Mutating a helical minibinder against a tetratricopeptide repeat protein

The starting design was a 70-residue minibinder with three helices, modelled against a tetratricopeptide repeat protein, possibly a single domain of it. Nothing here was measured: all structures and outcomes are predictions.

Target sequence: MDKEINKLYDAGNVDRAIHLLVKKIDAHLQNVDNYLQLSTYLLEQGSADQAQKLLEEAMHLVKKPQELYYNLAICYYMQGEYEKALGLLDQIPNDDLTLYQKALVYQKIGQNQKALAFALTIKNRDAKTLELIGDIWLSMGNFEEAQKNYLSIAEEEKTAKVYFLLGVASFENDRDQAEKYFDKSKSLDAKYYSKAKQQYGNLLGLISGKEKNNG

Starting binder: MKRFNPESSSHIKKALKKIMETAKQMYKTEGREKFEALLILAYFANEFSEESAKELLKMAKEFLKEVEKQ

Computed backbone of the complex, before any changes:
């Protein structure tokens, strides 16, 4: 990674950092690290289509195209091309990062048993991994295992989404605890909480039959 | 830039159908309240869009109509 270009990027000079990195790529067409750095910036800026085009071209230029597979799989994942993402990920050794990404893809396509198997193989389970395992257990109807995983996340690392889910899951059995979870969700991200609360009410209203239209 | 690949939309529908299959089983073993809870929790856990919420509700209404016809 070019540290001087990264300092510009981290300081908010995104366009200049990208411009310099494009020039560096033009001067060193076979340098994998430059493609990895630029594609990472493009992905963080929401330009997955540009990152994909860059990496697909680089696949024909670099000596070891497999070094690009992870970032290209992220591009495919972000654009919903899940089979292409898996095709690349299956060619990468299963380290924790690759296992996490495989679990995400299998979760998105609804293959929850496979998603869980990959996620449970992760050795160093950080907060995002514990949240993902909880999410997969919820999709499989195992509320107890989901709650266990969410609660195992360190307090300072729990997200507004996790607190909201804990609140919904607790509401029938312990209303006082559920309200505490909802308060934490709201304090962490009031915009998330307001949207989630509205959508929760909409889903309950429509499922319960109180509203006659989808709505 | 394409935000929604048609193939991606097909995968979202498949994911929603898998959740619905699980929820229908929950209905049989635990009742309607657990069916509703599963749909809501899975919706938020998977971070589905508002468009996906409409599709999920459509499937839920169709199932509940079918069960109530008996």
């Amino acid at each position: 990674m070019d540290k001087e270009i990264n300092k510009l990027y981290d300081a908010g000079n995104v366009d200049r950092a990208i411009h310099l990195l494009v020039k560096k790529i033009d001067a060193h067409l076979q340098n994998v690290d430059n493609y990895l750095q630029l594609s990472t910036y493009l992905l963080e800026q929401g330009s997955a289509d540009q990152a994909q085009k860059l990496l697909e071209e680089a696949m024909h230029l670099v000596k070891k195209p497999q070094e690009l597979y992870y970032n290209l799989a992220i591009c495919y994942y972000m654009q919903g091309e899940y089979e292409k993402a898996l095709g690349l990920l299956d060619q990468i050794p299963n380290d924790d990062l690759t296992l996490y990404q495989k679990a995400l893809v299998y979760q998105k396509i609804g293959q929850n048993q496979k998603a869980l198997a990959f996620a449970l193989t992760i050795k160093n389970r950080d907060a995002k991994t514990l949240e993902l395992i909880g999410d997969i257990w919820l999709s499989m109807g195992n509320f107890e295992e989901a709650q266990k995983n969410y609660l195992s996340i360190a307090e300072e690392e729990k997200t507004a989404k996790v607190y909201f889910l804990l609140g919904v899951a607790s509401f029938e059995n312990d209303r006082d605890q559920a309200e505490k979870y909802f308060d934490k969700s709201k304090s962490l991200d009031a915009k998330y909480y307001s949207k989630a609360k509205q959508q929760y009410g909409n889903l309950l209203g429509l499922i319960s039959g109180k509203e006659k239209n989808n709505g | 830039m394409k935000r929604f690949n048609p193939e991606s939309s097909s995968h979202i529908k498949k994911a929603l159908k898998k959740i619905m299959e699980t929820a229908k089983q929950m209905y049989k073993t635990e009742g309607r309240e657990k069916f509703e809870a599963l749909l809501i929790l899975a919706y938020f856990a998977n971070e589905f869009s508002e468009e996906s919420a409409k599709e999920l509700l459509k499937m839920a209404k169709e199932f509940l109509k079918e069960v109530e016809k008996q």

Binder helix 2 lay along the target's helices, with Leu41 and Phe44 against a largely hydrophobic surface. Helix 1 reached target Tyr82 and Met140, while helix 3 rested on target Leu203, Leu206 and Ile207. Each step was built on and compared with the best design so far, called the reference.

Step 1 combined N5Q, in the N-terminal loop, with A45H, in helix 2, and ranked far lower. Binder Ala45 had fitted against target Asp135 and Leu138, its backbone hydrogen bonded to target Lys161. The variant could not be placed reliably on the target. Histidine may have been too bulky, though the mutations were not separated.

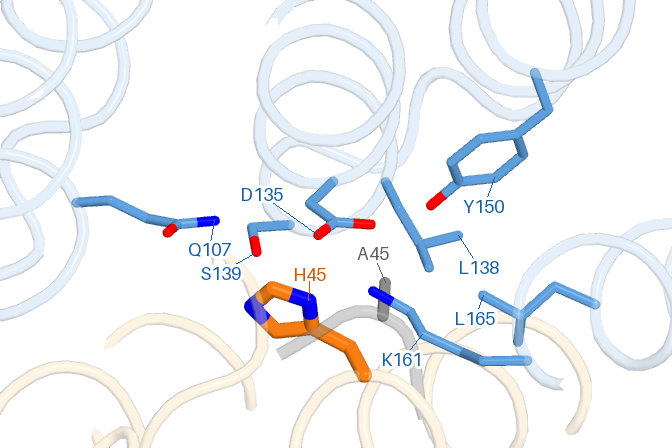
A45H near target Asp135, Leu138 and Lys161, with the old side chain gray, the new one orange and target residues blue. Here and below, any dashes link polar atoms that lie close in one sampled model; the text follows the consensus of the predictions, so the two can differ.

In step 2, E33K/L57A improved predicted binding and became the reference. Glu33 in helix 2 had sat near target Glu172, and lysine replaced that like-charge pairing with a packing contact. In helix 3, Ala57 kept target Leu206 but gave up Leu203 and Ile207, and binder Ala60 and Lys61 now met that isoleucine. Relief of repulsion is a plausible reason, but neither mutation was tested alone.

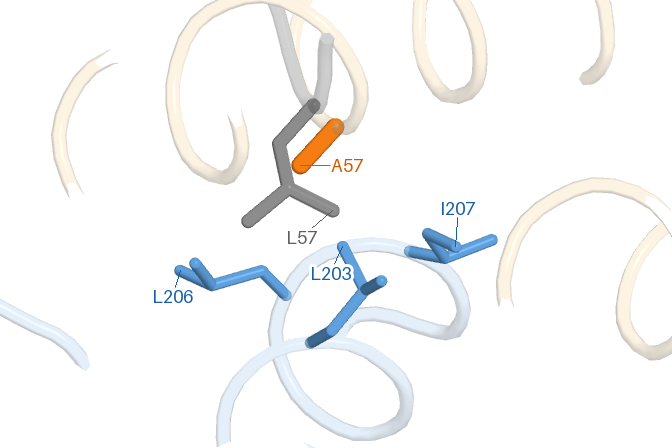
L57A beside target Leu203, Leu206 and Ile207.

Step 3, A37L, ranked higher and was carried forward. In the reference, this helix 2 alanine only grazed target Phe143, whereas leucine settled against both Phe143 and Val168, presumably filling spare hydrophobic space. Binder Lys33 also gained a salt bridge to target Glu172.

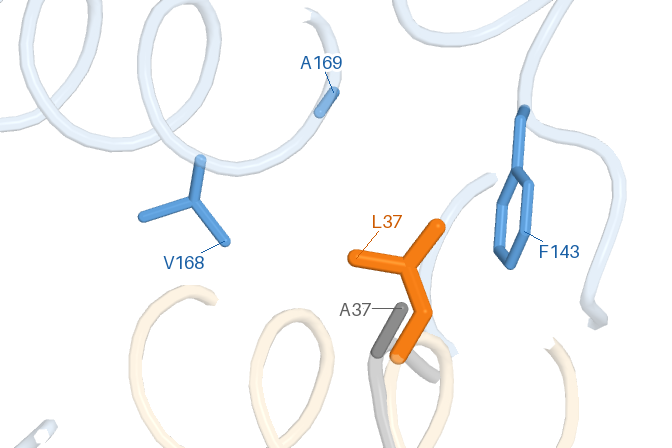
A37L with target Phe143, Val168 and Ala169.

With T22S/F44D in step 4, the modelled interface deteriorated sharply. Binder Phe44 had nestled among target Phe164, Leu165, Ala196, Gln199 and Tyr200, a patch that aspartate hardly reached. Ser22 in helix 1 kept target Met140 and added a hydrogen bond to the backbone of target Ser139. Trading an aromatic ring for a short, charged group therefore seemed the likelier cause.

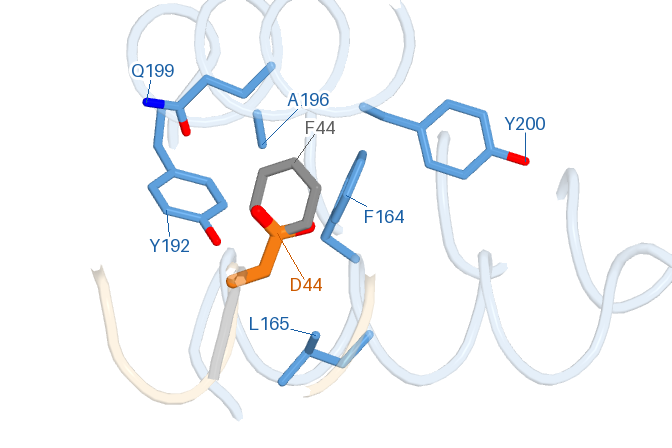
F44D facing target Phe164, Leu165, Ala196 and Tyr200.

Step 5, T22Q/Y43L, was far inferior by the score. Binder Gln22 still lay on target Met140. In helix 2, however, Tyr43 had covered target Gln199 and Leu203, and leucine merely brushed the latter. Nearby packing also loosened, including binder Leu39 against target Ile207. The ring's reach may have mattered, although a cost from glutamine could not be excluded.

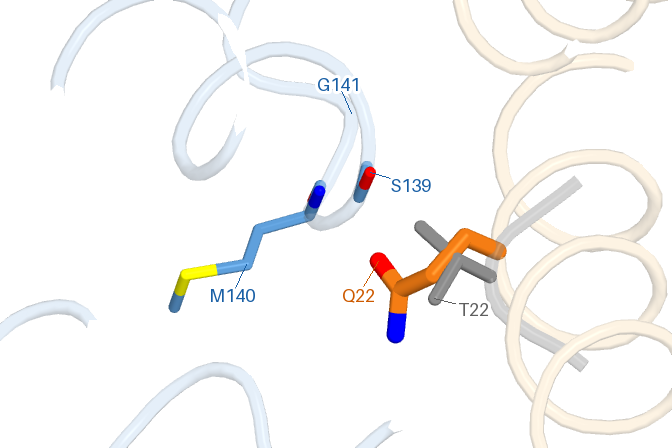
T22Q next to target Ser139, Met140 and Gly141.

E7K, in step 6, improved the modelled interface and joined the reference. Glu7 in the binder's N-terminal loop had no lasting partner, while Lys7 formed a backbone-to-backbone hydrogen bond with target Met78. Since that bond does not use the side chain, lysine may have helped indirectly, by changing the loop's shape or charge.

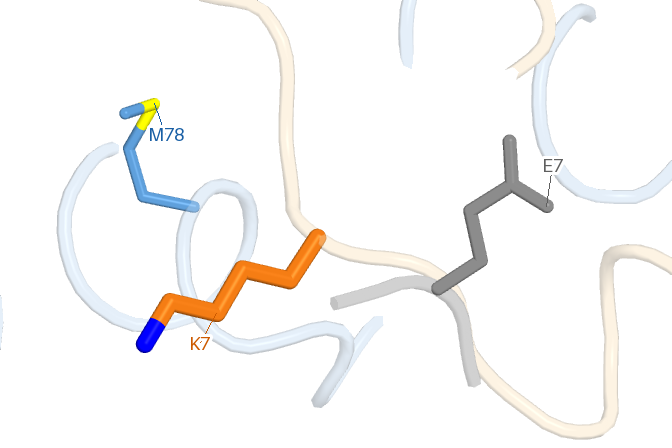
E7K alongside target Met78.

Step 7 introduced A45N, and predicted binding was greatly reduced. The binder alanine's snug fit against target Asp135 and Leu138 gave way to a model with no dependable placement. This time the mutation stood alone, and together with the histidine variant it suggested that there was little room beyond a methyl group.

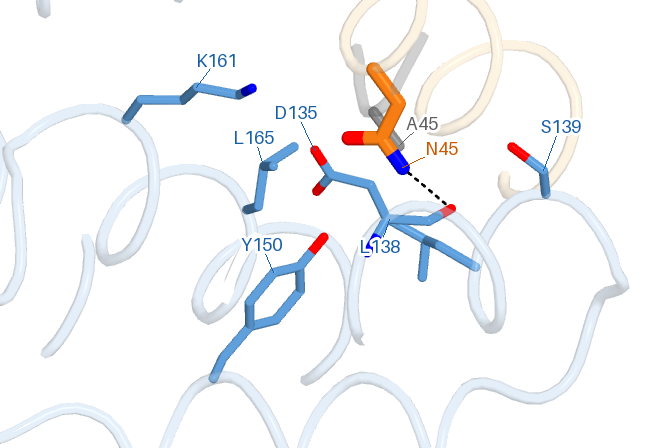
A45N among target Asp135, Leu138, Tyr150 and Lys161.

After K34R in step 8, predicted binding was essentially unchanged, and the reference stayed. Arginine at this helix 2 position leaned on target Phe143, which lysine had scarcely reached, but the added contact brought no evident benefit.

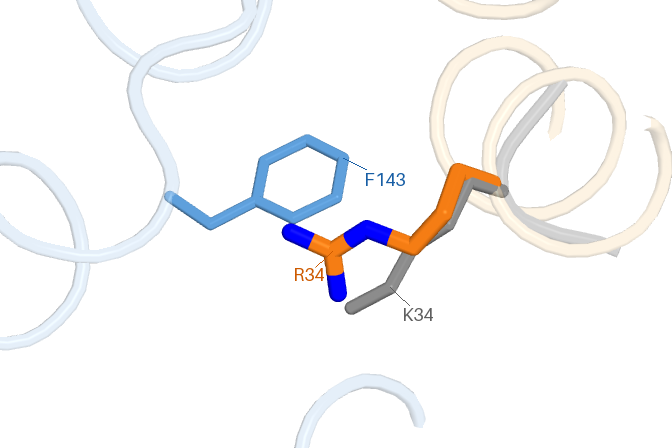
K34R beside target Phe143.

Step 9, H11A, ranked about level and was not kept. His11 in helix 1 had touched target Tyr82 and Ile109 and hydrogen bonded to Glu83. Alanine retained only the tyrosine contact, so the others apparently added little. An exposed hydrogen bond often gains little over bonding to water.

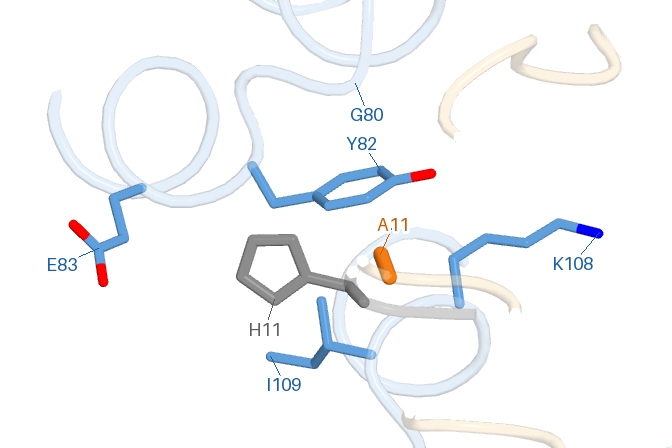
H11A with target Tyr82, Glu83 and Ile109.

R3E in step 10 made little difference by the score and was left out. In the binder's loop, Arg3 had formed salt bridges with target Glu131 and Asp135 while lying near the like-charged Lys161. Glutamate held no persistent contact, though binder Asn5 gained a hydrogen bond to the backbone of target Gln79. Gains and losses may have cancelled.

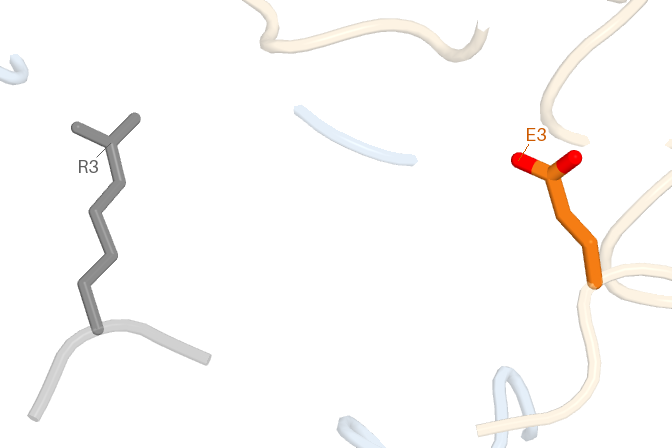
R3E with the old binder laid onto the new pose and no target residue close enough to draw.

Step 11, F4K, also left predicted binding about the same, so the reference stood. Binder Phe4 had rested on target Leu43, Glu44, Ile74 and Met78, with a backbone hydrogen bond to Tyr77. Lysine maintained none of this, and the contacts did not explain why the loss was tolerated.

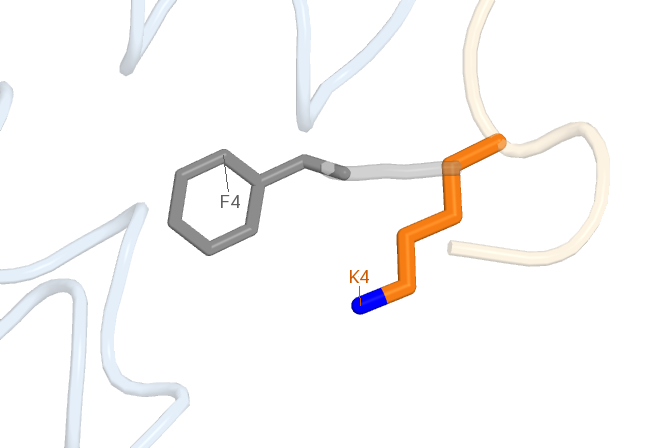
F4K with the old binder overlaid on the new pose and no target residue within drawing range.

In step 12, L38V ranked lower. Leu38 in helix 2 had spanned target Gly141 and Phe143, but the shorter valine reached only Phe143. Lost reach, perhaps with valine's weaker preference for helices, could account for the drop.

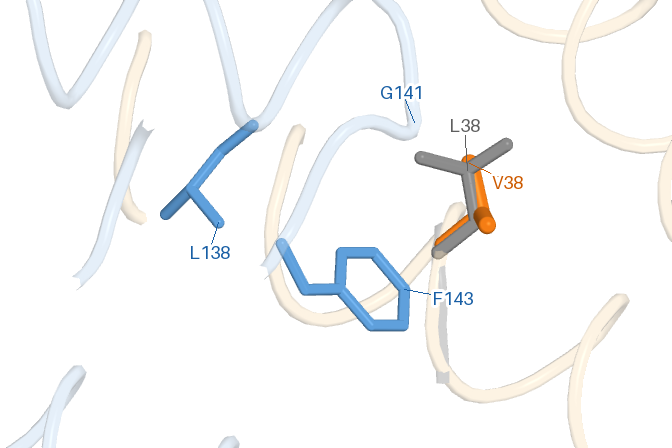
L38V near target Leu138, Gly141 and Phe143.

Step 13 was L41I, which reduced predicted binding severely. Both binder side chains contacted target Leu138, Phe143, Leu165, Val168 and Ala169, and the only loss was packing between binder Glu47 and target Lys161, so the contacts explained little. Isoleucine branches closer to the backbone and may have fitted this central site less comfortably.

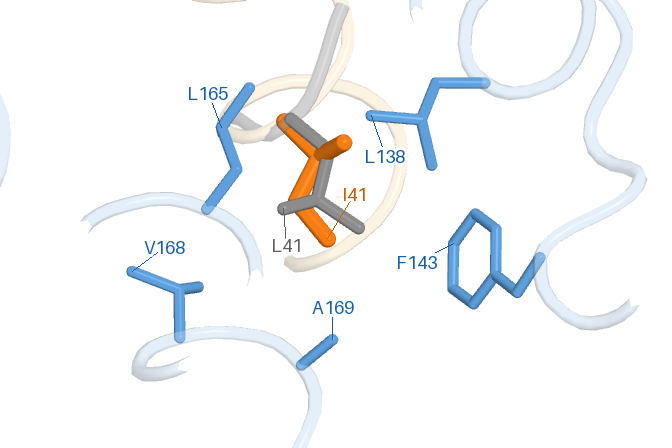
L41I against target Leu138, Phe143, Leu165, Val168 and Ala169.

The S9L/A15W pair of step 14 was inferior by the score. Binder loop position 9 had no stable contact before or after. In helix 1, Ala15 had only skimmed the target, whereas tryptophan pressed on target Gln107, Lys108 and Gly110. A large ring may have suited this polar edge poorly, or the unpartnered leucine may have carried a cost.

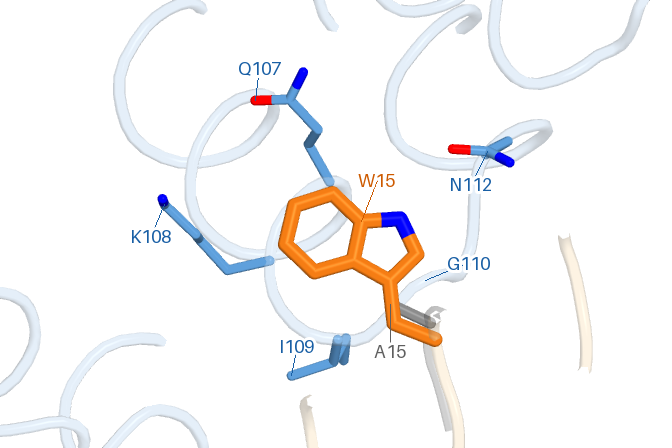
A15W beside target Gln107, Lys108 and Gly110.

Step 15, F44R/L64I, ranked much lower. Binder Arg44 kept target Leu165 and Ala196 and hydrogen bonded to Gln199, but lost the aromatic partners Phe164 and Tyr200. Position 64 in helix 3 stayed at the fringe of target Ile207. As with aspartate, putting a charge in place of the ring was the more probable cause.

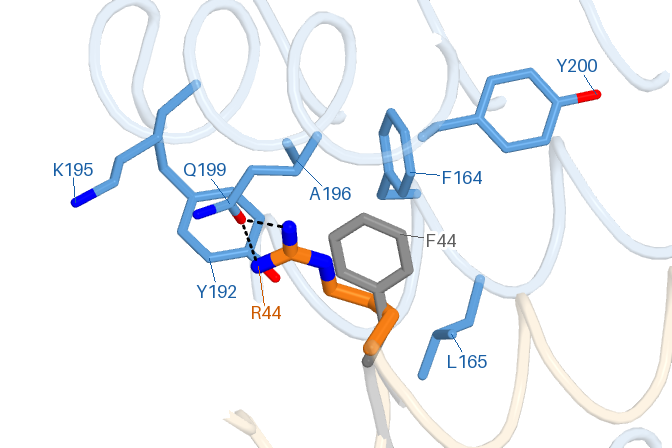
F44R among target Phe164, Leu165, Gln199 and Tyr200.

The modelled interface deteriorated greatly with A15L/E47K in step 16. Binder Leu15 touched target Gly110. Glu47, in the loop after helix 2, had formed a salt bridge with target Lys161, whereas lysine found no steady partner, and the backbone bond from binder Ala45 to Lys161 vanished too. Charge reversal probably disturbed this region, though enlarging position 15 may have contributed.

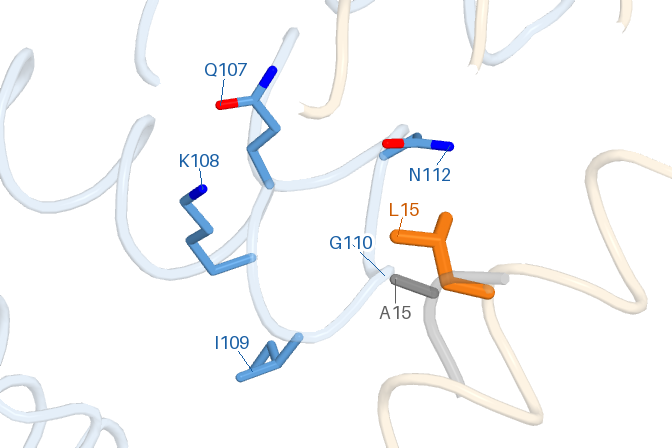
A15L near target Lys108, Ile109 and Gly110.

Step 17, F44Y, reduced predicted binding. Binder Tyr44 kept the phenylalanine's packing partners and added hydrogen bonds to the backbones of target Ala196 and Tyr200, while binder Glu47 lost its packing against target Lys161. Accommodating the hydroxyl and stripping away its water may have cost more than the new bonds returned.

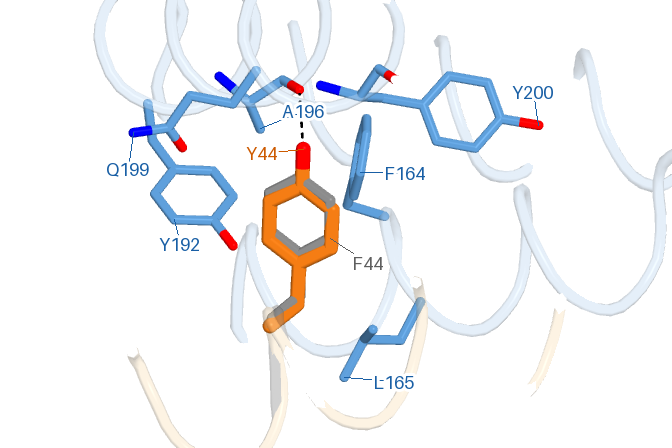
F44Y with target Phe164, Ala196, Gln199 and Tyr200.

The best design was the reference from step 6, carrying E7K/E33K/A37L/L57A. It ranked far higher than the start, and its interface was predicted with confidence.

Final binder: MKRFNPKSSSHIKKALKKIMETAKQMYKTEGRKKFELLLILAYFANEFSEESAKELAKMAKEFLKEVEKQ

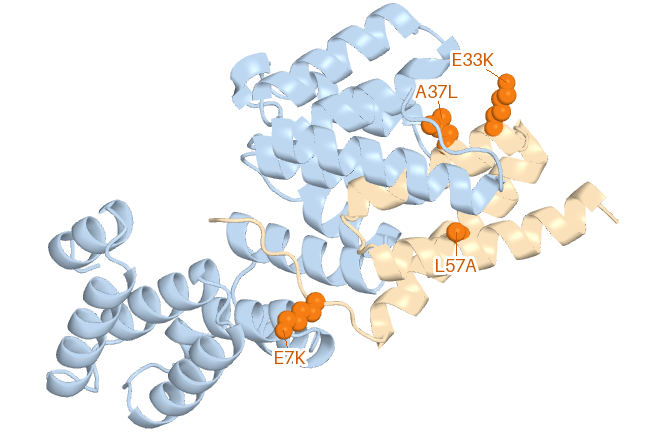
The whole final complex, with the target pale blue, the binder pale orange and side chains that differ from the start as orange spheres.

Against this target, the predictions favored a closely fitted hydrophobic face on binder helix 2. That meant leucines at 37 and 38 around target Phe143, leucine rather than isoleucine at 41, phenylalanine at 44 against target Phe164 and Tyr200, and a small alanine at 45. Lysine was preferred to glutamate at binder position 7. With less certainty, because the mutations came in pairs, they also favored binder Tyr43, Glu47 opposite target Lys161, and Lys33 near target Glu172 together with binder Ala57.

Binder positions 3, 4, 11 and 34 each tolerated the one substitution tried. The predictions argued against branching near the backbone at 38 or 41, a charge or hydroxyl at 44, larger residues at 45, and possibly bulk at 15. Extra contacts alone did not ensure a higher rank, and the shape and chemistry of the helix 2 side chains appeared to matter more.